Side-chain changes in a minibinder against a single-stranded DNA-binding protein

A tryptophan on a beta strand, offering its broad indole ring to a partner, is the most distinctive residue of this site. It belongs to the target, a single-stranded DNA-binding protein from Actinomycetes, and shares a surface with arginines, a histidine and several nonpolar side chains. The binder is a 73-residue miniprotein with three helices. All structures here are computed, and every effect on binding is estimated from those models rather than measured.

Target sequence: MSFGETPITVIGNLTGEPELKYTASGQALARFTIASTPRTFDRESNQWKDGTSTFFRCAAWRTLAEHIAGSLPKGSRVVASGRIRQHDWQTPEGEKRSMLVVEVDDIGASLRFTNVSIEGKGTRTAPATSSDPWNAVTSEPETGSGAKADEPPF

Starting binder sequence: SPAFSDAEEDEIAAAFFAWLAAYRAANGEPDEDEDGKPTMNEFAEFLKQYMGPDIDISEEDMFDLFLFVYYAA

This is the structural model for those sequences.
Amino acid sequence: MSFGETPITVIGNLTGEPELKYTASGQALARFTIASTPRTFDRESNQWKDGTSTFFRCAAWRTLAEHIAGSLPKGSRVVASGRIRQHDWQTPEGEKRSMLVVEVDDIGASLRFTNVSIEGKGTRTAPATSSDPWNAVTSEPETGSGAKADEPPF
Amino acid sequence: SPAFSDAEEDEIAAAFFAWLAAYRAANGEPDEDEDGKPTMNEFAEFLKQYMGPDIDISEEDMFDLFLFVYYAA
Repeated sequence: MSFGETPITVIGNLTGEPELKYTASGQALARFTIASTPRTFDRESNQWKDGTSTFFRCAAWRTLAEHIAGSLPKGSRVVASGRIRQHDWQTPEGEKRSMLVVEVDDIGASLRFTNVSIEGKGTRTAPATSSDPWNAVTSEPETGSGAKADEPPF
Repeated sequence: SPAFSDAEEDEIAAAFFAWLAAYRAANGEPDEDEDGKPTMNEFAEFLKQYMGPDIDISEEDMFDLFLFVYYAA
């Protein structure tokens, strides 16, 4: 890590498909935007409502970029860890401009609202509710529960 | 969607890095901790010369090109 960098964790949804590009040397770059939308409690309606979204422009490199583009479609909820950086310039008219980018070090799908499958590892089946505990390590899914044959005699 | 094809971005990047070497030979290195990485001011100056004074590119697309060359360096 370079000296003086600002770490950031961004949680939110991708606003579009990650854009994957390759440099002339063959290095991958992925670009995408995360919308972070807090929930706030509205006392008048007694309900949770979406607050104002903050949009984070993100960039990732090399194999991480390829995995992002191959794994995280538009709308995916993600947790991204990285470093935030500002780039400044002047327009020809002399106006100062700045833009922020999050340089992503790692990113994962949020499990808050959905399941995920992990490619290339054994997919664990959910343990059966009445199962032999040794079946928890098999790759075969367990289906079926609550069949009528399981009803009590009364 | 991207404003430039992959071939166009590669051509622009190659032109920029050639321009940057000459620019820094004439004007010195920028005062930064970035190990020779390009600055947005340098890229903006390059684009002025490369595309002319009436640049027809949005600031968002210009910044996307800059990120490409910044991380390719």

In the starting model, the binder's Met40 and Asn41 in helix 2 and Met62 in helix 3 gather around that tryptophan, Trp89. Helix 3 also lays Phe63, Phe66, Leu67, Phe68, Tyr70 and Tyr71 across the target's strands. The binder's Glu9, Glu34, Glu59 and Asp64 form salt bridges with the target's Lys21, Arg85, Arg97 and Arg57, respectively. Each mutant is made from and compared with the current lead, which at first is the starting design.

F66L, in helix 3, gives a far poorer predicted binder. The original phenylalanine rests against the target's His87, while the leucine mutant cannot be placed on the target reliably. Leucine is also hydrophobic, so the result suggests that the size or flat shape of the ring matters.

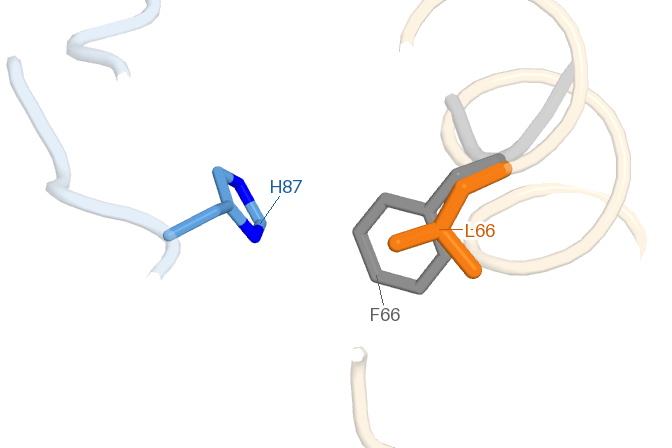
F66L beside the target's His87, with the old side chain in gray, the new one in orange and the target in blue. Here and below, any dashes link polar atoms that lie close in one sampled model; some don't hold up in repeat predictions, and the text doesn't count them.

F66N is predicted to bind much worse. A small polar amide replaces the ring that lies against the target's His87, and the modelled complex is again uncertain. Lost nonpolar surface is a plausible cause, and the current lead keeps Phe66.

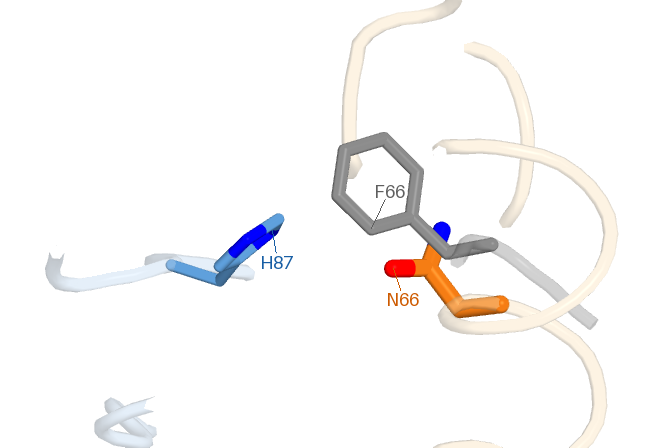
F66N with the target's His87.

M40Q+M62W, in helices 2 and 3, is a far poorer predicted binder. Both methionines originally touch the target's Trp89, and their flexible nonpolar chains are well suited to an indole ring. Glutamine adds polarity and tryptophan adds rigid bulk, but no trustworthy arrangement emerges, and either change could be responsible.

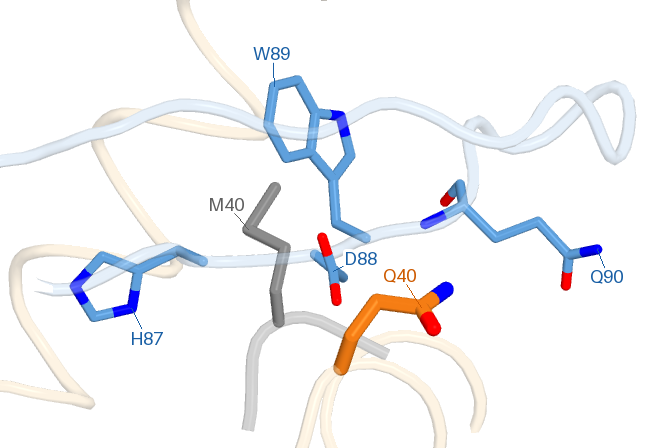
M40Q near the target's His87, Asp88, Trp89 and Gln90.

With A44G+F63L, the design is predicted to bind worse. Ala44 in helix 2 only grazes the target's Trp89, whereas Phe63 in helix 3 sits among the target's Arg57, His87 and Met99. The mutant's placement is too doubtful to interpret. Leucine may fill that space less well, or glycine may loosen its helix.

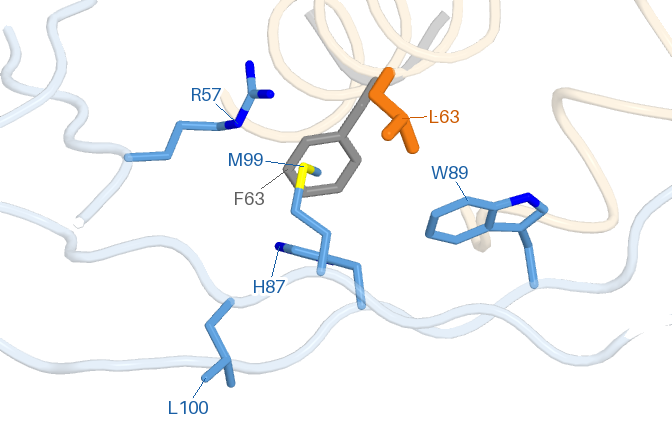
F63L among the target's Arg57, His87, Trp89 and Met99.

D6N, in helix 1, gives a better predicted binder. The aspartate hardly reaches the target's Lys21, but asparagine lies against it and forms a hydrogen bond to the backbone of the target's Tyr22. The binder's Phe4 also gains a backbone hydrogen bond to that lysine. An amide can donate a hydrogen bond where a carboxylate cannot, which may explain the gain. This mutant becomes the current lead.

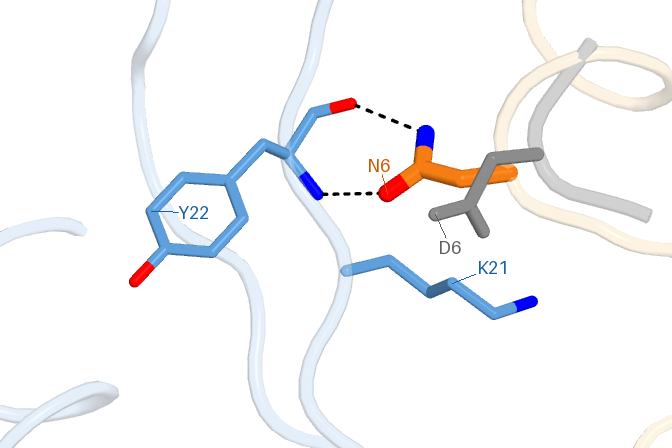
D6N beside the target's Lys21 and Tyr22.

S5W+E60W is predicted to bind far worse. Beforehand, the binder's loop residue Ser5 just brushes the target's Lys21, and Glu60 in helix 3 is at the fringe of the target's Arg57 and Met99. With both tryptophans present, no dependable complex is found. A light contact need not mean there is room for a large ring, although the two changes cannot be judged separately.

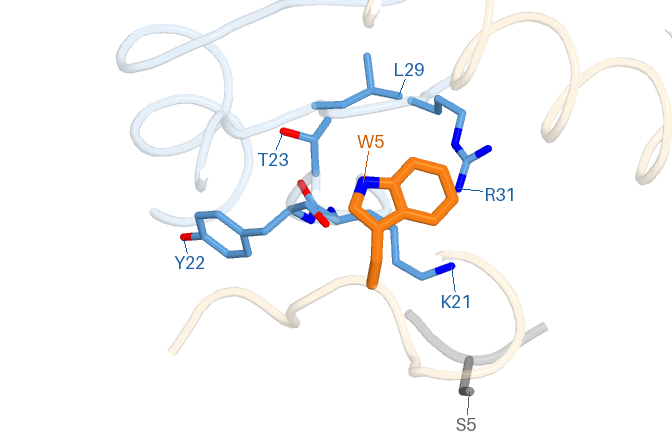
S5W, laid onto the earlier design's pose, near the target's Lys21, Tyr22, Thr23, Leu29 and Arg31.

D10V+A14R, both in helix 1, is predicted to bind better. Asp10 makes only glancing contact with the target's Tyr22, Thr23 and Ala24, while valine settles against Thr23 and Ala24. A compact nonpolar group suits their methyl groups. Binder position 14 has no lasting contact before or after, so valine offers the more visible explanation, but arginine could help indirectly. Both changes join D6N in the current lead.

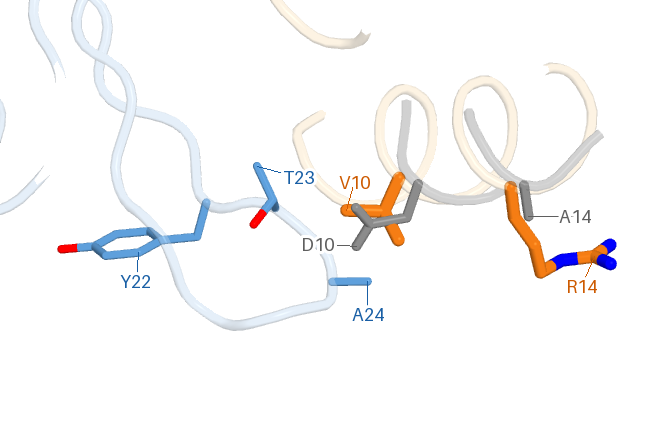
D10V+A14R with the target's Tyr22, Thr23 and Ala24.

A21K, in the binder's helix 1, leaves predicted binding about the same. Neither alanine nor lysine holds a contact with the target here. Some helix 3 contacts shift, with Phe63 trading the target's His87 and Val101 for Trp89, but to no net benefit. The change is not carried forward.

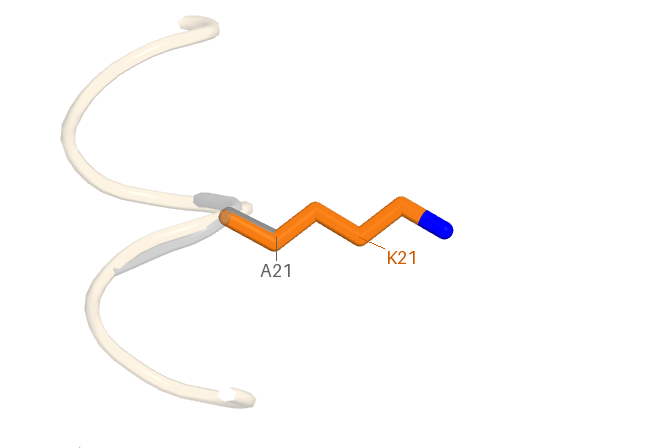
A21K on the binder, with no target residue close enough to be drawn.

E34Q+F66N is a poorer predicted binder. Neutralizing the binder's loop residue Glu34 removes its salt bridge to the target's Arg85. Asn66 this time finds a hydrogen bond to the target's His87 and touches Trp89, in place of the phenylalanine's packing on the histidine. The binder's Phe4 also loses its backbone hydrogen bond. The new contacts apparently do not cover these losses, though the share of each change is unknown.

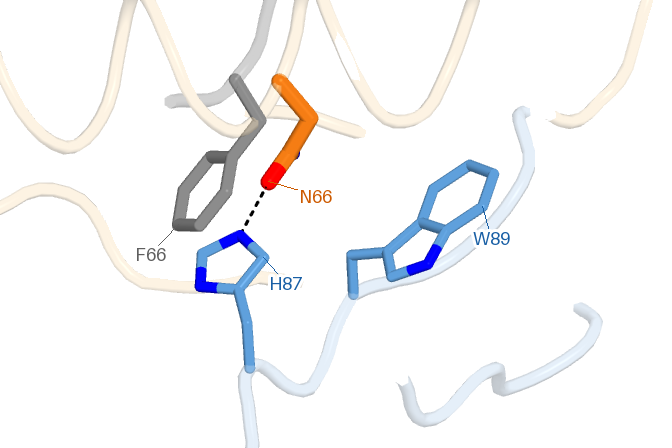
F66N with the target's His87 and Trp89.

The helix 3 mutant F68Y is predicted to bind worse. Phenylalanine nestles among the target's Lys21, Tyr22, Thr23 and Leu29. Tyrosine adds a hydrogen bond to the Tyr22 backbone but gives up Thr23, and the binder's Val10 comes away from the target's Thr23 and Ala24. Accommodating the hydroxyl seems to disturb the neighboring packing.

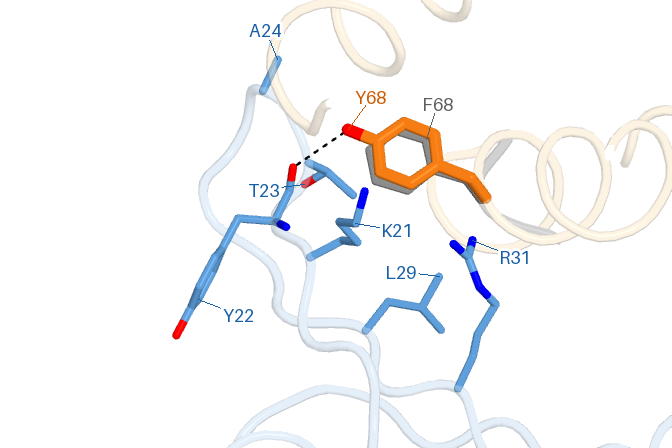
F68Y among the target's Lys21, Tyr22, Thr23, Ala24 and Leu29.

F63V makes a poorer predicted binder. In the current lead, this helix 3 ring spans the target's Arg57, His87, Met99 and Val101, whereas valine reaches only Arg57 and Met99. The position probably needs a large side chain, which also fits the earlier mutant containing F63L.

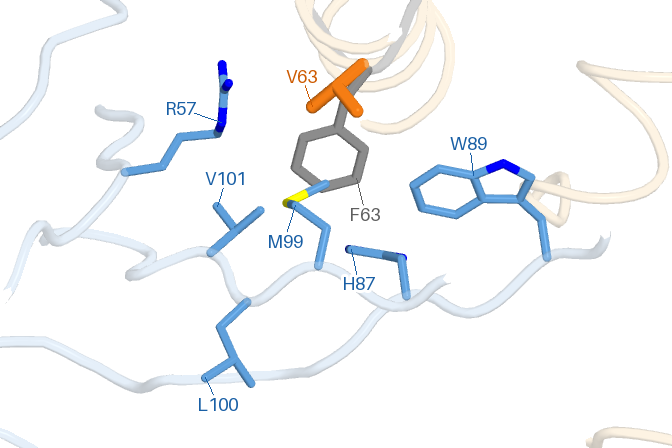
F63V with the target's Arg57, His87, Met99 and Val101.

D56P+E60D yields a better predicted binder. Glu60 in helix 3 scarcely engages the target, but the shorter aspartate forms a salt bridge with the target's Arg57, perhaps because it holds its charge in a more suitable place. Binder position 56 lies in a loop with no persistent target contact in either form, though proline could stiffen that loop. Their contributions are not separated, and both enter the current lead.

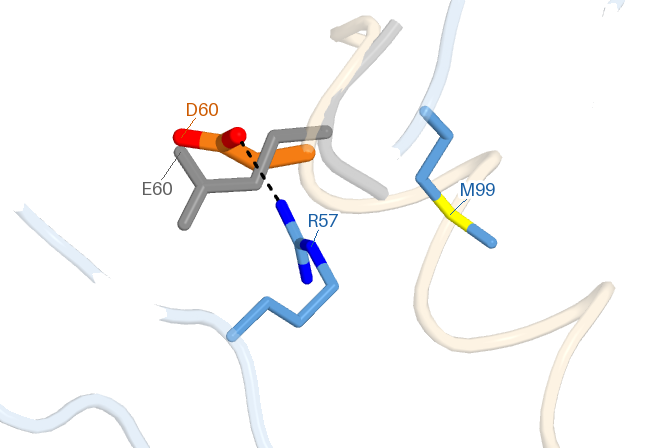
E60D beside the target's Arg57 and Met99.

M62E+F66Y, both in helix 3, is predicted to bind much worse. Glutamate abandons the contact that methionine makes with the target's Trp89. Tyr66 stays against the target's His87 and adds a hydrogen bond to it, but loses the phenylalanine's contact with Met99. Each change sacrifices nonpolar packing, so either or both may account for the drop.

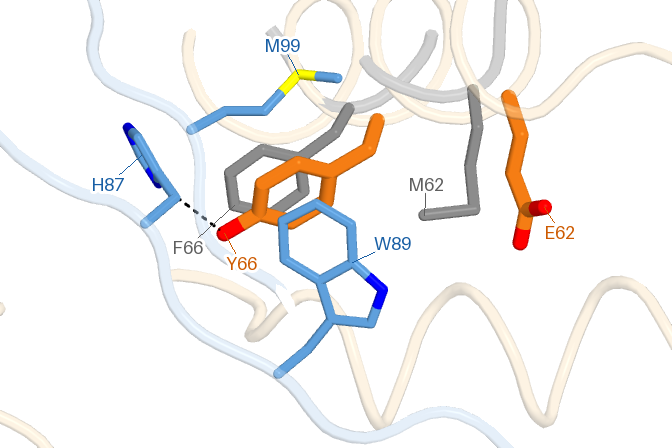
M62E+F66Y near the target's His87, Trp89 and Met99.

V10Y is a far poorer predicted binder. In the current lead, this helix 1 valine touches the target's Ala24. Tyrosine covers the target's Tyr22, Thr23 and Ala24 and forms hydrogen bonds to the backbone of Tyr22 and Thr23. These contacts look favorable and do not explain the result.

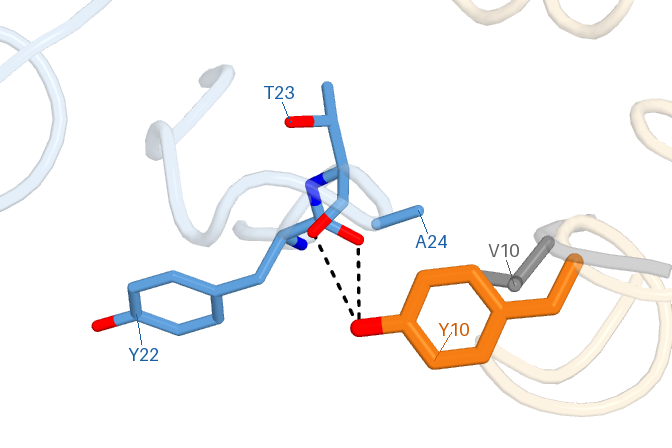
V10Y alongside the target's Tyr22, Thr23 and Ala24.

With L67Y, in helix 3, the design is predicted to bind far worse. Leucine fits among the target's Arg31, Arg57, Met99 and Val101. Of these, tyrosine keeps only Val101, reaching instead to the target's Leu29, Ala59 and Trp61 and forming a hydrogen bond with Glu103. Elsewhere, the binder's Glu34 loses its salt bridge and its Asn41 leaves the target's Trp89. The longer side chain may alter how the whole binder sits.

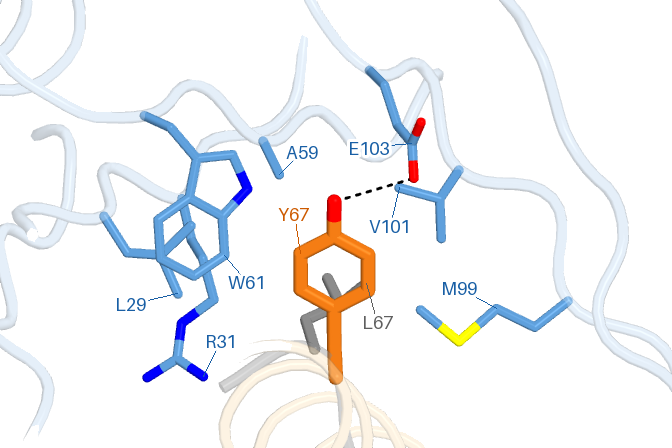
L67Y among the target's Leu29, Arg31, Ala59, Trp61, Met99, Val101 and Glu103.

D35G makes no appreciable difference to predicted binding. This binder loop position has no stable contact with the target as either aspartate or glycine, which is consistent with its tolerance. The binder's Pro2 picks up a contact with the target's Lys21, but the current lead stays as it is.

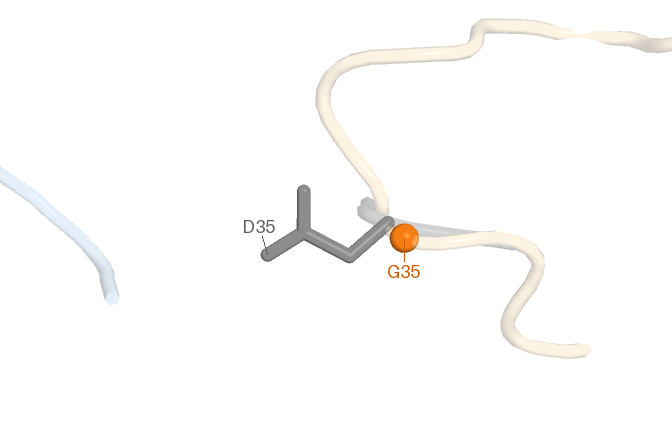
D35G on the binder, with no target residue near enough to show.

L67Y+F68Q gives a poorer predicted binder. Tyr67 again leaves most of leucine's partners, now touching the target's Ala59, His87 and Val101 and forming hydrogen bonds with His87 and Glu103. Gln68 bonds to the backbone of the target's Tyr22 but loses the ring's packing around it. Polar contacts seem a poor exchange for nonpolar fit here. The setback is smaller than with L67Y alone, for reasons the contacts leave unclear.

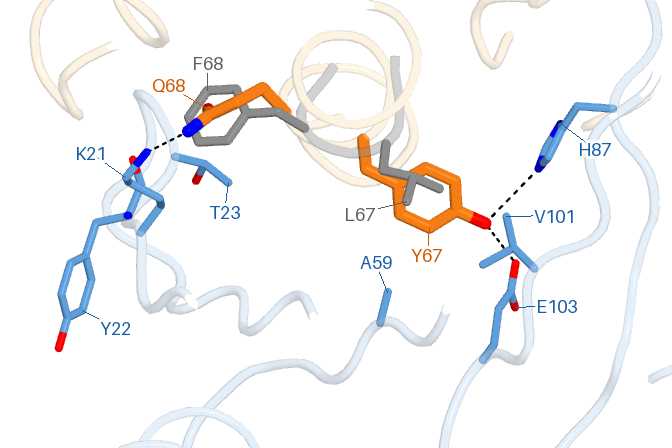
L67Y+F68Q with the target's Lys21, Tyr22, Thr23, Ala59, His87, Val101 and Glu103.

F4L+D54P, both in binder loops, is predicted to bind worse. Leu4 retains the backbone hydrogen bond to the target's Lys21, and position 54 has no regular target partner before or after. The binder's Pro2 loses contact with the target's Glu19, while its Ala44 and Glu59 gain packing. These shifts give no clear explanation, and an effect on loop shape is only a possibility.

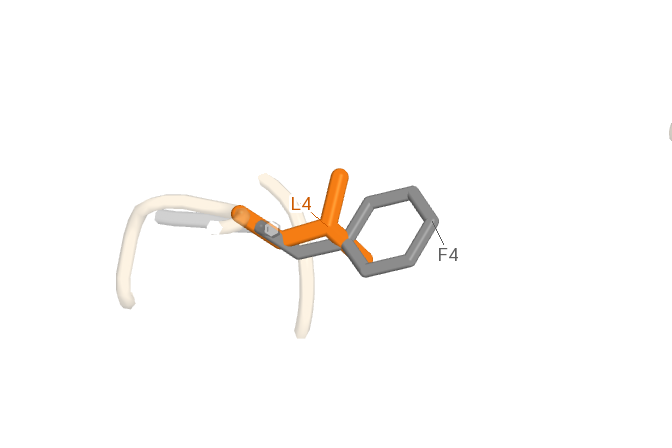
F4L on the binder, with no target residue within drawing distance.

N6E produces a much poorer predicted binder. Asparagine in helix 1 lies against the target's Lys21 and Tyr22 and bonds to the Tyr22 backbone, whereas glutamate merely skims Tyr22. The backbone hydrogen bond from the binder's Phe4 disappears too. Both acidic residues tried at position 6 fare worse than asparagine, suggesting that a neutral hydrogen bond donor is worth more here than a negative charge near the lysine.

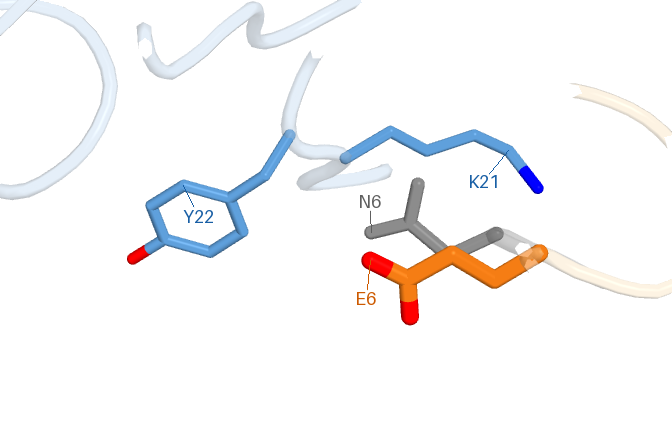
N6E beside the target's Lys21 and Tyr22.

The best design overall carries D6N+D10V+A14R+D56P+E60D. It is predicted to bind far better than the starting design, and its interface is modelled with confidence.

Final binder sequence: SPAFSNAEEVEIARAFFAWLAAYRAANGEPDEDEDGKPTMNEFAEFLKQYMGPDIPISEDDMFDLFLFVYYAA

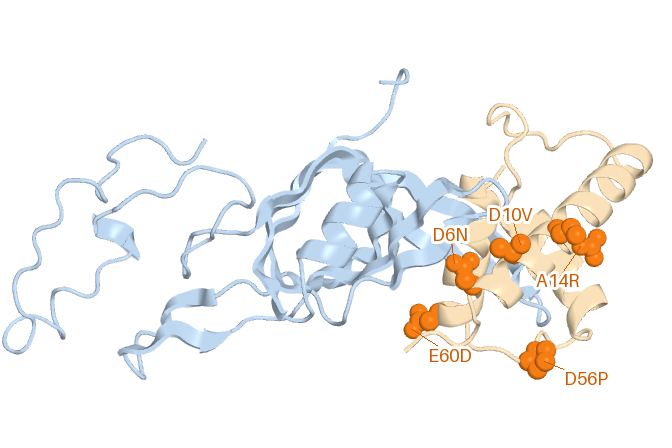
The whole final complex, with the target in pale blue, the binder in pale orange and the side chains that differ from the start as orange spheres.

For this target, the predictions favor a closely fitted nonpolar face on the binder's helix 3. That means Phe63 against the target's Arg57 and Met99, Phe66 against its His87, Leu67 over its Val101, and Phe68 between its Leu29 and the stretch from Lys21 to Thr23. The binder's Met40 and Met62 appear to suit the target's Trp89, although they are only changed in pairs. Its Tyr70 and Tyr71 also contact the target but remain untested.

Around that face, the predictions favor asparagine at binder position 6 for bonding to the target's backbone, and a compact valine at position 10. They also favor designs with acidic side chains placed to meet the target's arginines, as the binder's Glu34 and Asp60 are. Val10 and Asp60 arrive together with Arg14 and Pro56, so the evidence supports keeping those pairs. The models argue against smaller side chains at binder positions 63 and 66, an acid at 6, and tyrosine at 10, 67 or 68, even where that tyrosine brings a new hydrogen bond.